User: The target is a bacterial DUF5666 domain-containing protein: MKRWILWLAAGIAISVMAGHAHHSIAGVYDSSRQVTIEGIVTEFQFVNPHPFVTVEVKQDSGGAQQWRLDMDNLRELVQAGMTSQTLKPGDRIVVTGSPARAKSQSLYIRRLDRPADGFQYEQVGNSPRIRTPR

The starting nanobody, numbered sequentially along its chain, is: QVQLVESGGGMVQPGGSLRLSCAASGFTIIDYYMSWVRRAPGKGPEWVSTISDNSGIPYYADSVKGRFTISRDNAKNTLYLQMNSLKPEDTALYYCARNRSGIIDSLDFSHWGQGTQVTVSS

Predicted starting complex, target first:
Amino acid sequence: MKRWILWLAAGIAISVMAGHAHHSIAGVYDSSRQVTIEGIVTEFQFVNPHPFVTVEVKQDSGGAQQWRLDMDNLRELVQAGMTSQTLKPGDRIVVTGSPARAKSQSLYIRRLDRPADGFQYEQVGNSPRIRTPR
Amino acid sequence: QVQLVESGGGMVQPGGSLRLSCAASGFTIIDYYMSWVRRAPGKGPEWVSTISDNSGIPYYADSVKGRFTISRDNAKNTLYLQMNSLKPEDTALYYCARNRSGIIDSLDFSHWGQGTQVTVSS
């Protein structure tokens, strides 16, 4: 069910993008769905209006796909204790998030883990929370 | 040619244990994300567990966490699923699958085995 909806959403996404000139998190991302990926951070942009992470996700064809992972607004992340140095290129992360309705390889982050040091990020309701390693 | 052959299924009482094996040929399993997927009677496929490629990090569906353990033997090119504390709802046809990518909990696999039946009944 969920997987064919994603494929249908690619066709419907063209219509949705045409009718949806502005953004909102709920309008862009499908909160009824979850996808979990493992990847290597290529870029962490700690900027307005929405910070984002790009990751390289390995493909069985021998290459890699870039994924864009959107986060809450910058002010909320700063209040949670994040900085532009919290995530760095080369970090291996595991992200669970809501896929974009109109784009493939795009998620709104609900949970992010960095297994190497135990860093955790979680969107709890409308508020981001982090656990930093000691 | 890529092949995945599952074995180790059977009938067991609730609370029992089984170990599933998946013999892989035509590729080296450490180079790929590998998964177990199950299909219960009257239901669609359900993701169970994935082990990441070289790093070997395991992932589990909430329904099996703490009871199932995914592992591999790279020298034998074989994937395993140790299933403990089995429940009637674990009854399903269990498939070994090779992931297309680092998407963990999707059902988007490049290759599937034929499956091995697990039946948990009192």

Reply: All structures and binding effects here are computer predictions, not measurements.

User: What does S106D do to the binder?

Reply: Ser106, in CDR3, has no stable contact with the target. The swap is predicted to be harmful. Asp106 makes none either, so the contacts leave the drop unexplained.

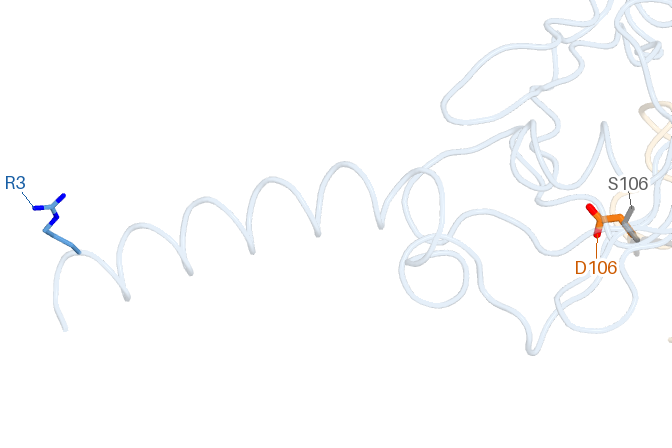
S106D near target Arg3, with the old side chain gray, the new one orange and target residues blue. Here and below, any dashes link polar atoms that lie close in one sampled model; only those that persist from model to model count as bonds in the text.

User: What about Y33N+L107Y?

Reply: Tyr33, in CDR1, lies against target Glu38 and hydrogen-bonds to it, while Leu107, in CDR3, has no regular partner. The variant ranks far lower and cannot be placed reliably on the target. Losing Tyr33's contacts is a plausible cause, but the swaps are not separated.

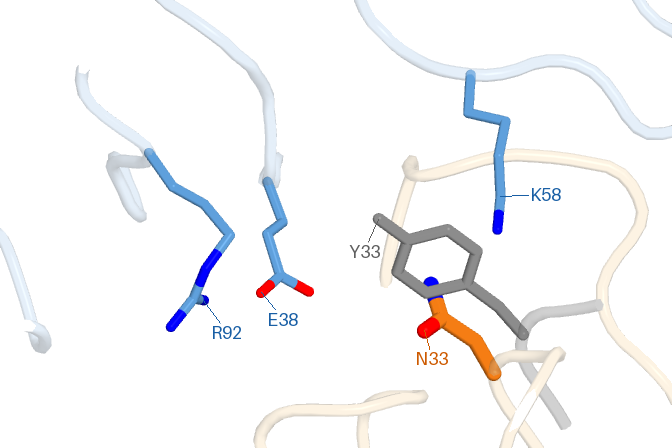
Y33N with target Glu38, Lys58 and Arg92.

User: And S101K?

Reply: Ser101, in CDR3, rests against target Gln59. Lysine ranks lower. The binder docks differently, with Lys101 only grazing target Asp60, which suggests that a long side chain fits poorly here.

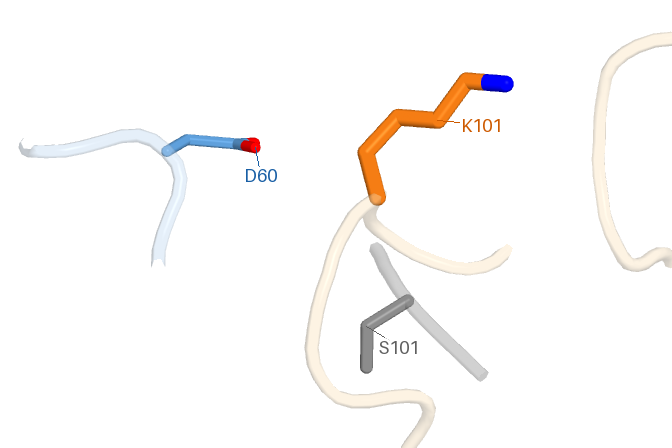
S101K with target Asp60, the old binder overlaid on the new pose.

User: How does R98E fare?

Reply: Arg98, in CDR3, brushes target Asp60. Reversing its charge is predicted to be very harmful, and no reliable binding pose emerges. Glutamate probably repels the aspartate that arginine could attract.

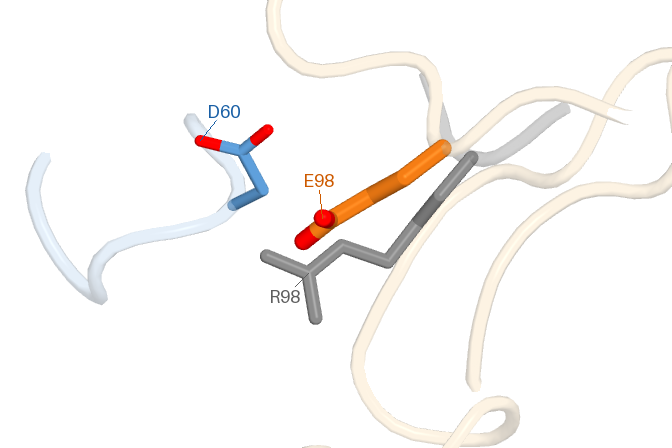
R98E with target Asp60.

User: What happens with N54R?

Reply: Asn54, in CDR2, has marginal contact with target Lys58. This variant ranks higher and becomes the baseline. Arg54 finds no lasting partner, but binder Arg100 now settles against target Asp60, so the benefit may be indirect.

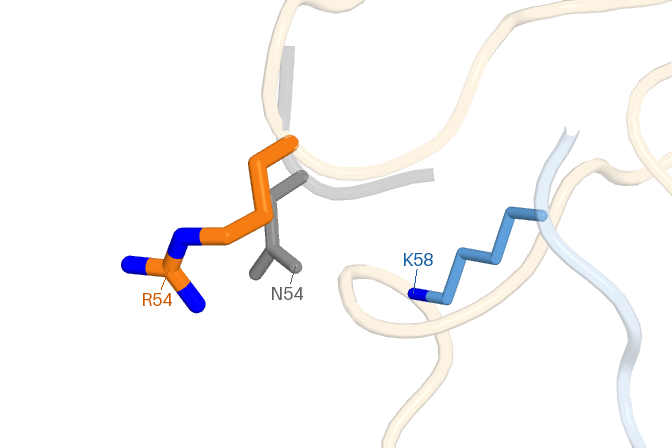
N54R with target Lys58.

User: And Y59E on that baseline?

Reply: Tyr59, in CDR2, hydrogen-bonds to target Glu38 and leans on target Val94. Glutamate ranks far lower, leaving no convincing pose. It likely gives up the ring's nonpolar contact while replacing a hydrogen-bond donor with a charge that repels Glu38.

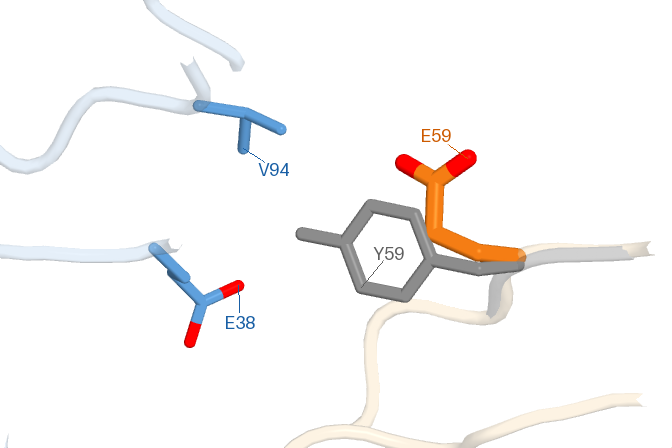
Y59E with target Glu38 and Val94, the variant overlaid on the earlier pose.

User: What about N99L+G102A+I103V?

Reply: In CDR3, Asn99 skims target Asp60, Gly102 pairs its backbone with those of target Glu38 and Lys58, and Ile103 sits against target Trp67. The combination is predicted to be helpful and is carried forward.

Leu99 still only skims Asp60. Ala102 keeps the backbone bonds and fits against Glu38, while Val103 touches both Trp67 and target Ile37. Binder Tyr59 gains packing against Glu38, and binder Arg100 loses its packing against Asp60. A snugger fit along the target's strands may explain the gain, though no single swap can take credit.

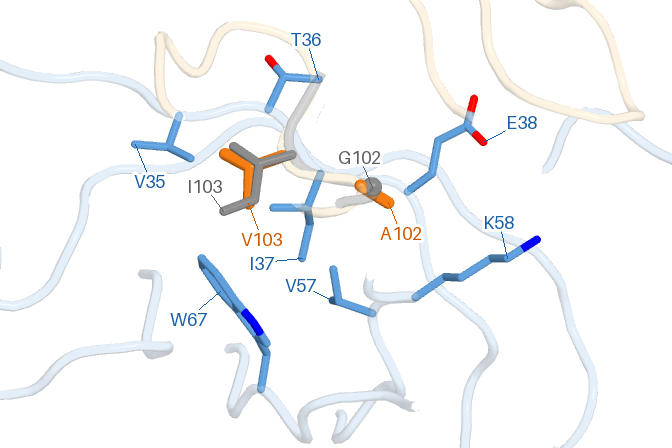
G102A+I103V with target residues including Ile37, Glu38, Lys58 and Trp67.

User: What does D53Y do?

Reply: Asp53, in CDR2, forms a salt bridge with target Lys58 but sits near the like charge of target Glu38. The variant ranks far lower. Tyr53 lies against Lys58 and binder Ser52 gains a hydrogen bond to Glu38, but binder Ser101 and Ala102 lose their packing. The salt bridge seems to be worth more than relief from repulsion, and the ring's bulk may also interfere.

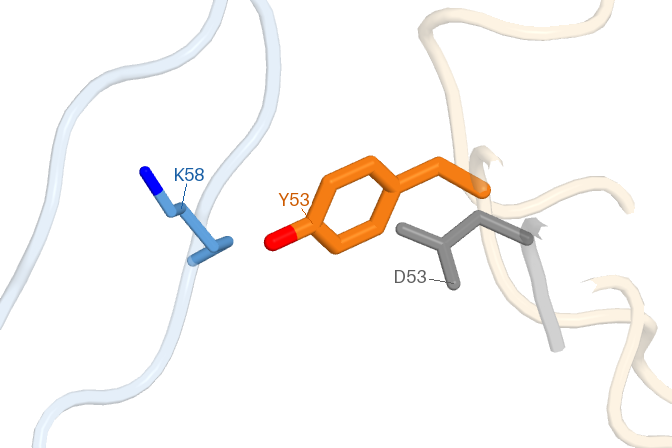
D53Y with target Lys58.

User: And D105N?

Reply: Asp105, in CDR3, hydrogen-bonds to the backbone of target Thr36. Asparagine ranks higher and joins the baseline. It bonds to the backbones of both target Gln34 and Thr36, probably because its amide can donate hydrogen bonds that a carboxylate cannot. The gain comes despite binder Asp31 losing its bond to target Lys58 and binder Ile57 leaving target Pro115.

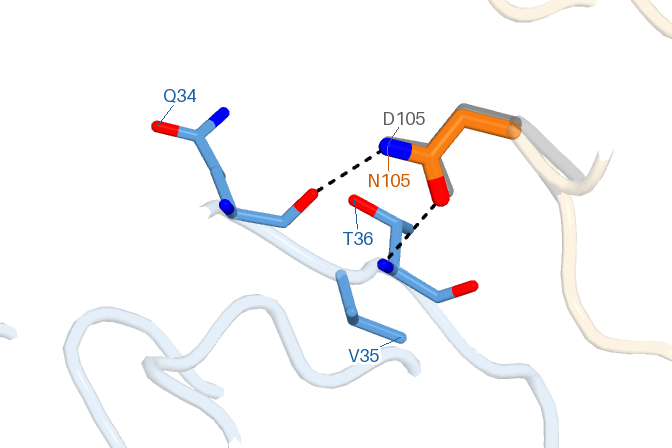
D105N with target Gln34, Val35 and Thr36.

User: How about R100K?

Reply: Arg100, in CDR3, bonds backbone to backbone with target Asp60. The swap is predicted to be harmless but offers no clear gain, so arginine stays. Lys100 keeps the bond, as might be expected of a main-chain contact.

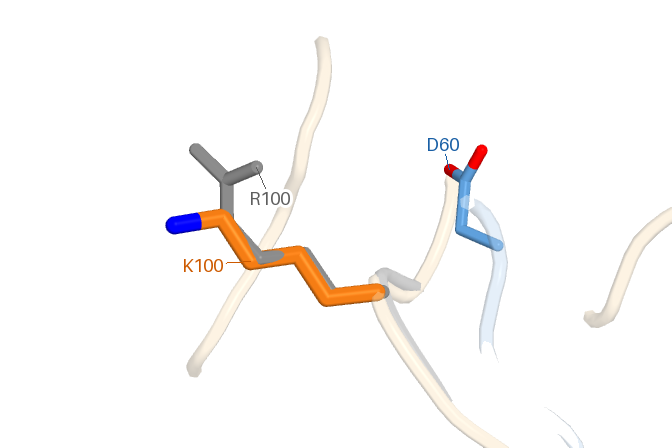
R100K with target Asp60.

User: What comes of Y32K+S55T?

Reply: Tyr32, in CDR1, rests on target Asp60, and Ser55, in CDR2, just reaches target Glu38 and Arg92. The pair is predicted to be helpful and enters the baseline. The binder shifts, with Lys32 forming a salt bridge to Asp60 and a hydrogen bond to its backbone. Thr55 nestles against Arg92 and hydrogen-bonds to it. Either the charge pairing or the closer threonine contact could be responsible, or both.

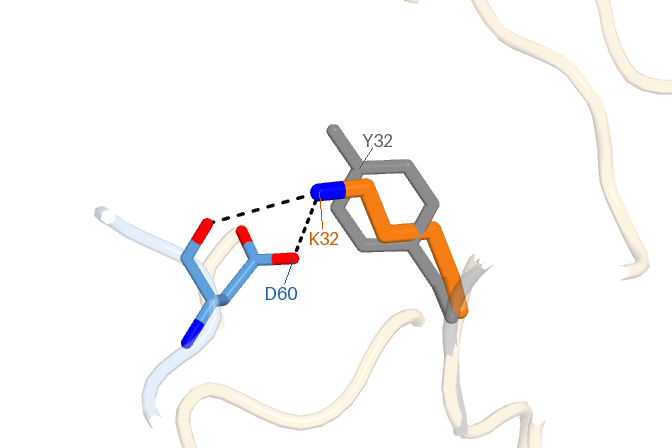
Y32K with target Asp60, the old binder overlaid on the new pose.

User: And A102W+I104H+N105M?

Reply: All three binder residues hydrogen-bond to the target's backbone: Ala102 at Glu38 and Lys58, Ile104 at Thr36, and Asn105 at Gln34 and Thr36. Ile104 also lies across target Thr36, Ile37 and Glu38. The variant ranks far lower, with no dependable pose. Tryptophan may crowd the paired strands, histidine may pack poorly, and methionine lacks the side-chain amide, but their effects cannot be told apart.

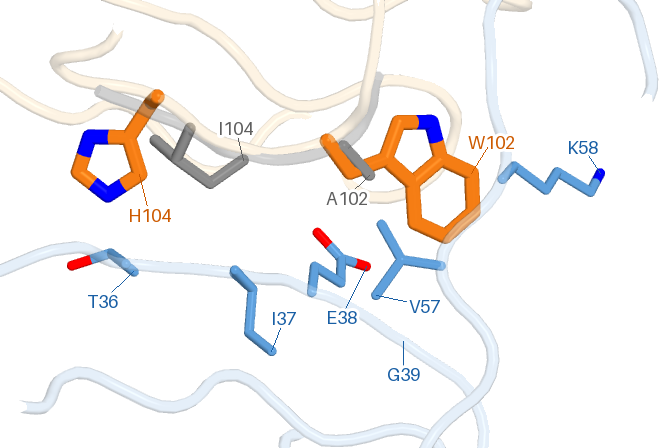
A102W+I104H with target residues including Thr36, Ile37, Glu38 and Lys58.

User: What does S101D do?

Reply: In the baseline, binder Ser101 still sits against target Gln59. Aspartate is predicted to be harmful. It makes only glancing contacts with target Lys58, Gln59, Asp60 and Gln65. Since lysine also ranks lower here, serine's small, neutral side chain seems to suit the spot better than either charge.

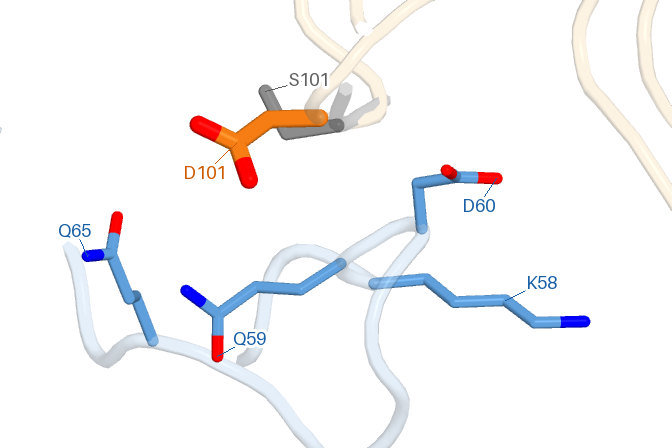
S101D with target Lys58, Gln59, Asp60 and Gln65.

User: What about A102G+N105D?

Reply: Both swaps restore starting residues, replacing Ala102, bonded to the target backbone at Glu38 and Lys58, and Asn105, bonded at Gln34 and Thr36. The variant ranks lower.

The pose shifts. Gly102 keeps its backbone bonds, while Asp105 touches target Val35 and bonds to Thr36 but not Gln34. Binder Asp31 and Ile57 regain their contacts, but binder Asp53 again nears the like charge of Glu38, and binder Tyr59 loses its packing there. The earlier D105N result points to the lost amide as part of the cause, while alanine's share remains unknown.

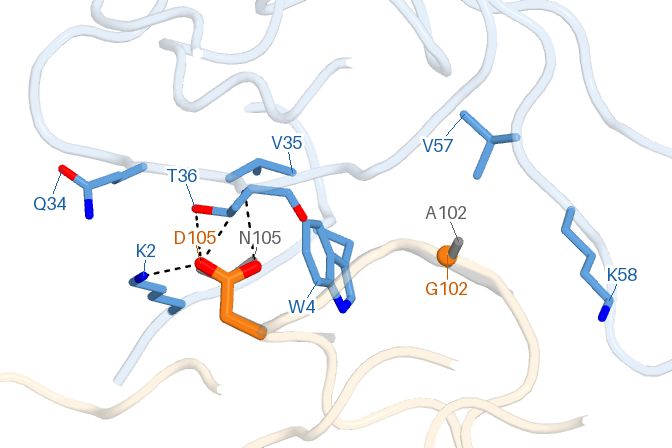
A102G+N105D with target residues including Gln34, Val35, Thr36 and Lys58.

User: And K32H+S110R?

Reply: Both binder positions engage target Asp60, Lys32 through a salt bridge and a bond to its backbone, and Ser110, in CDR3, through a hydrogen bond. The variant ranks about level, so the baseline stands. His32 hydrogen-bonds to Asp60 and Arg110 supplies a salt bridge, so the changes may offset each other.

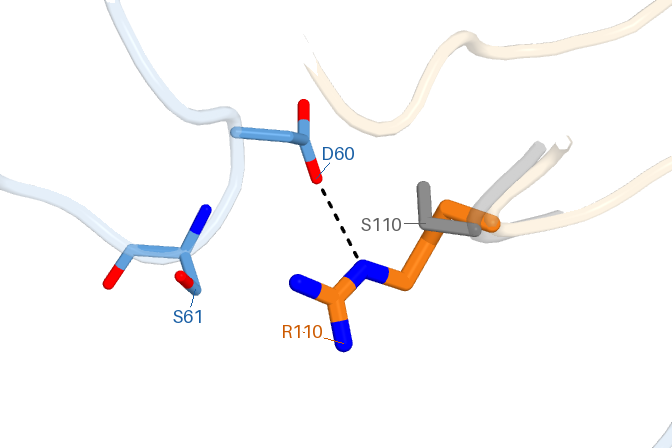
S110R with target Asp60 and Ser61.

User: Which design ranks highest overall?

Reply: The one carrying Y32K+N54R+S55T+N99L+G102A+I103V+D105N. It ranks far higher than the start, and its interface is predicted with confidence. In it, binder Arg98 and Asp108 also form salt bridges with target Asp60 and Arg3 respectively, and framework Trp112 touches target Met1.

Its sequence is: QVQLVESGGGMVQPGGSLRLSCAASGFTIIDKYMSWVRRAPGKGPEWVSTISDRTGIPYYADSVKGRFTISRDNAKNTLYLQMNSLKPEDTALYYCARLRSAVINSLDFSHWGQGTQVTVSS

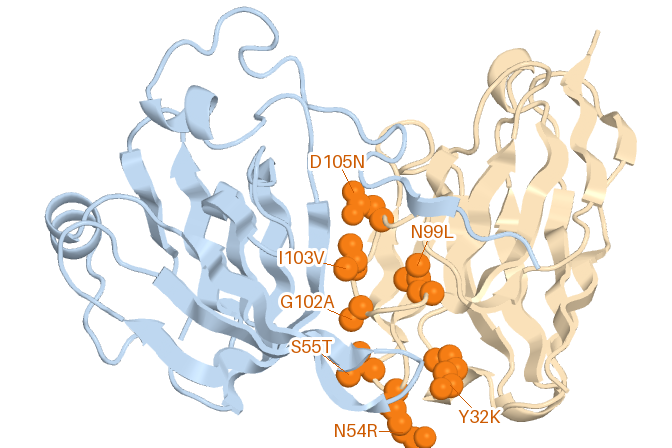
The final complex, with the target pale blue, the binder pale orange and side chains that differ from the start as orange spheres.

User: What does this target want from a binder?

Reply: The predictions favor a CDR3 whose backbone pairs with target Thr36, Glu38, Lys58 and Asp60. Along that binder stretch they favor serine at 101, a small residue at 102, branched nonpolar side chains at 103 and 104 against target Ile37 and its neighbors, and an amide at 105. Position 100 accepts arginine or lysine.

Around this core, they favor binder tyrosines at 33 and 59 bonding to target Glu38, aspartate at 53 opposite target Lys58, and positive charge near target Asp60, supplied by binder Lys32 and Arg98. Binder Thr55 meets target Arg92, though its own contribution is unresolved, and binder Arg54 is favored without a clear partner.

They disfavor acidic residues at binder positions 59, 98 and 106, either charge at 101, trading the salt bridge at 53 for an aromatic ring, and rebuilding positions 102, 104 and 105 together with bulkier side chains.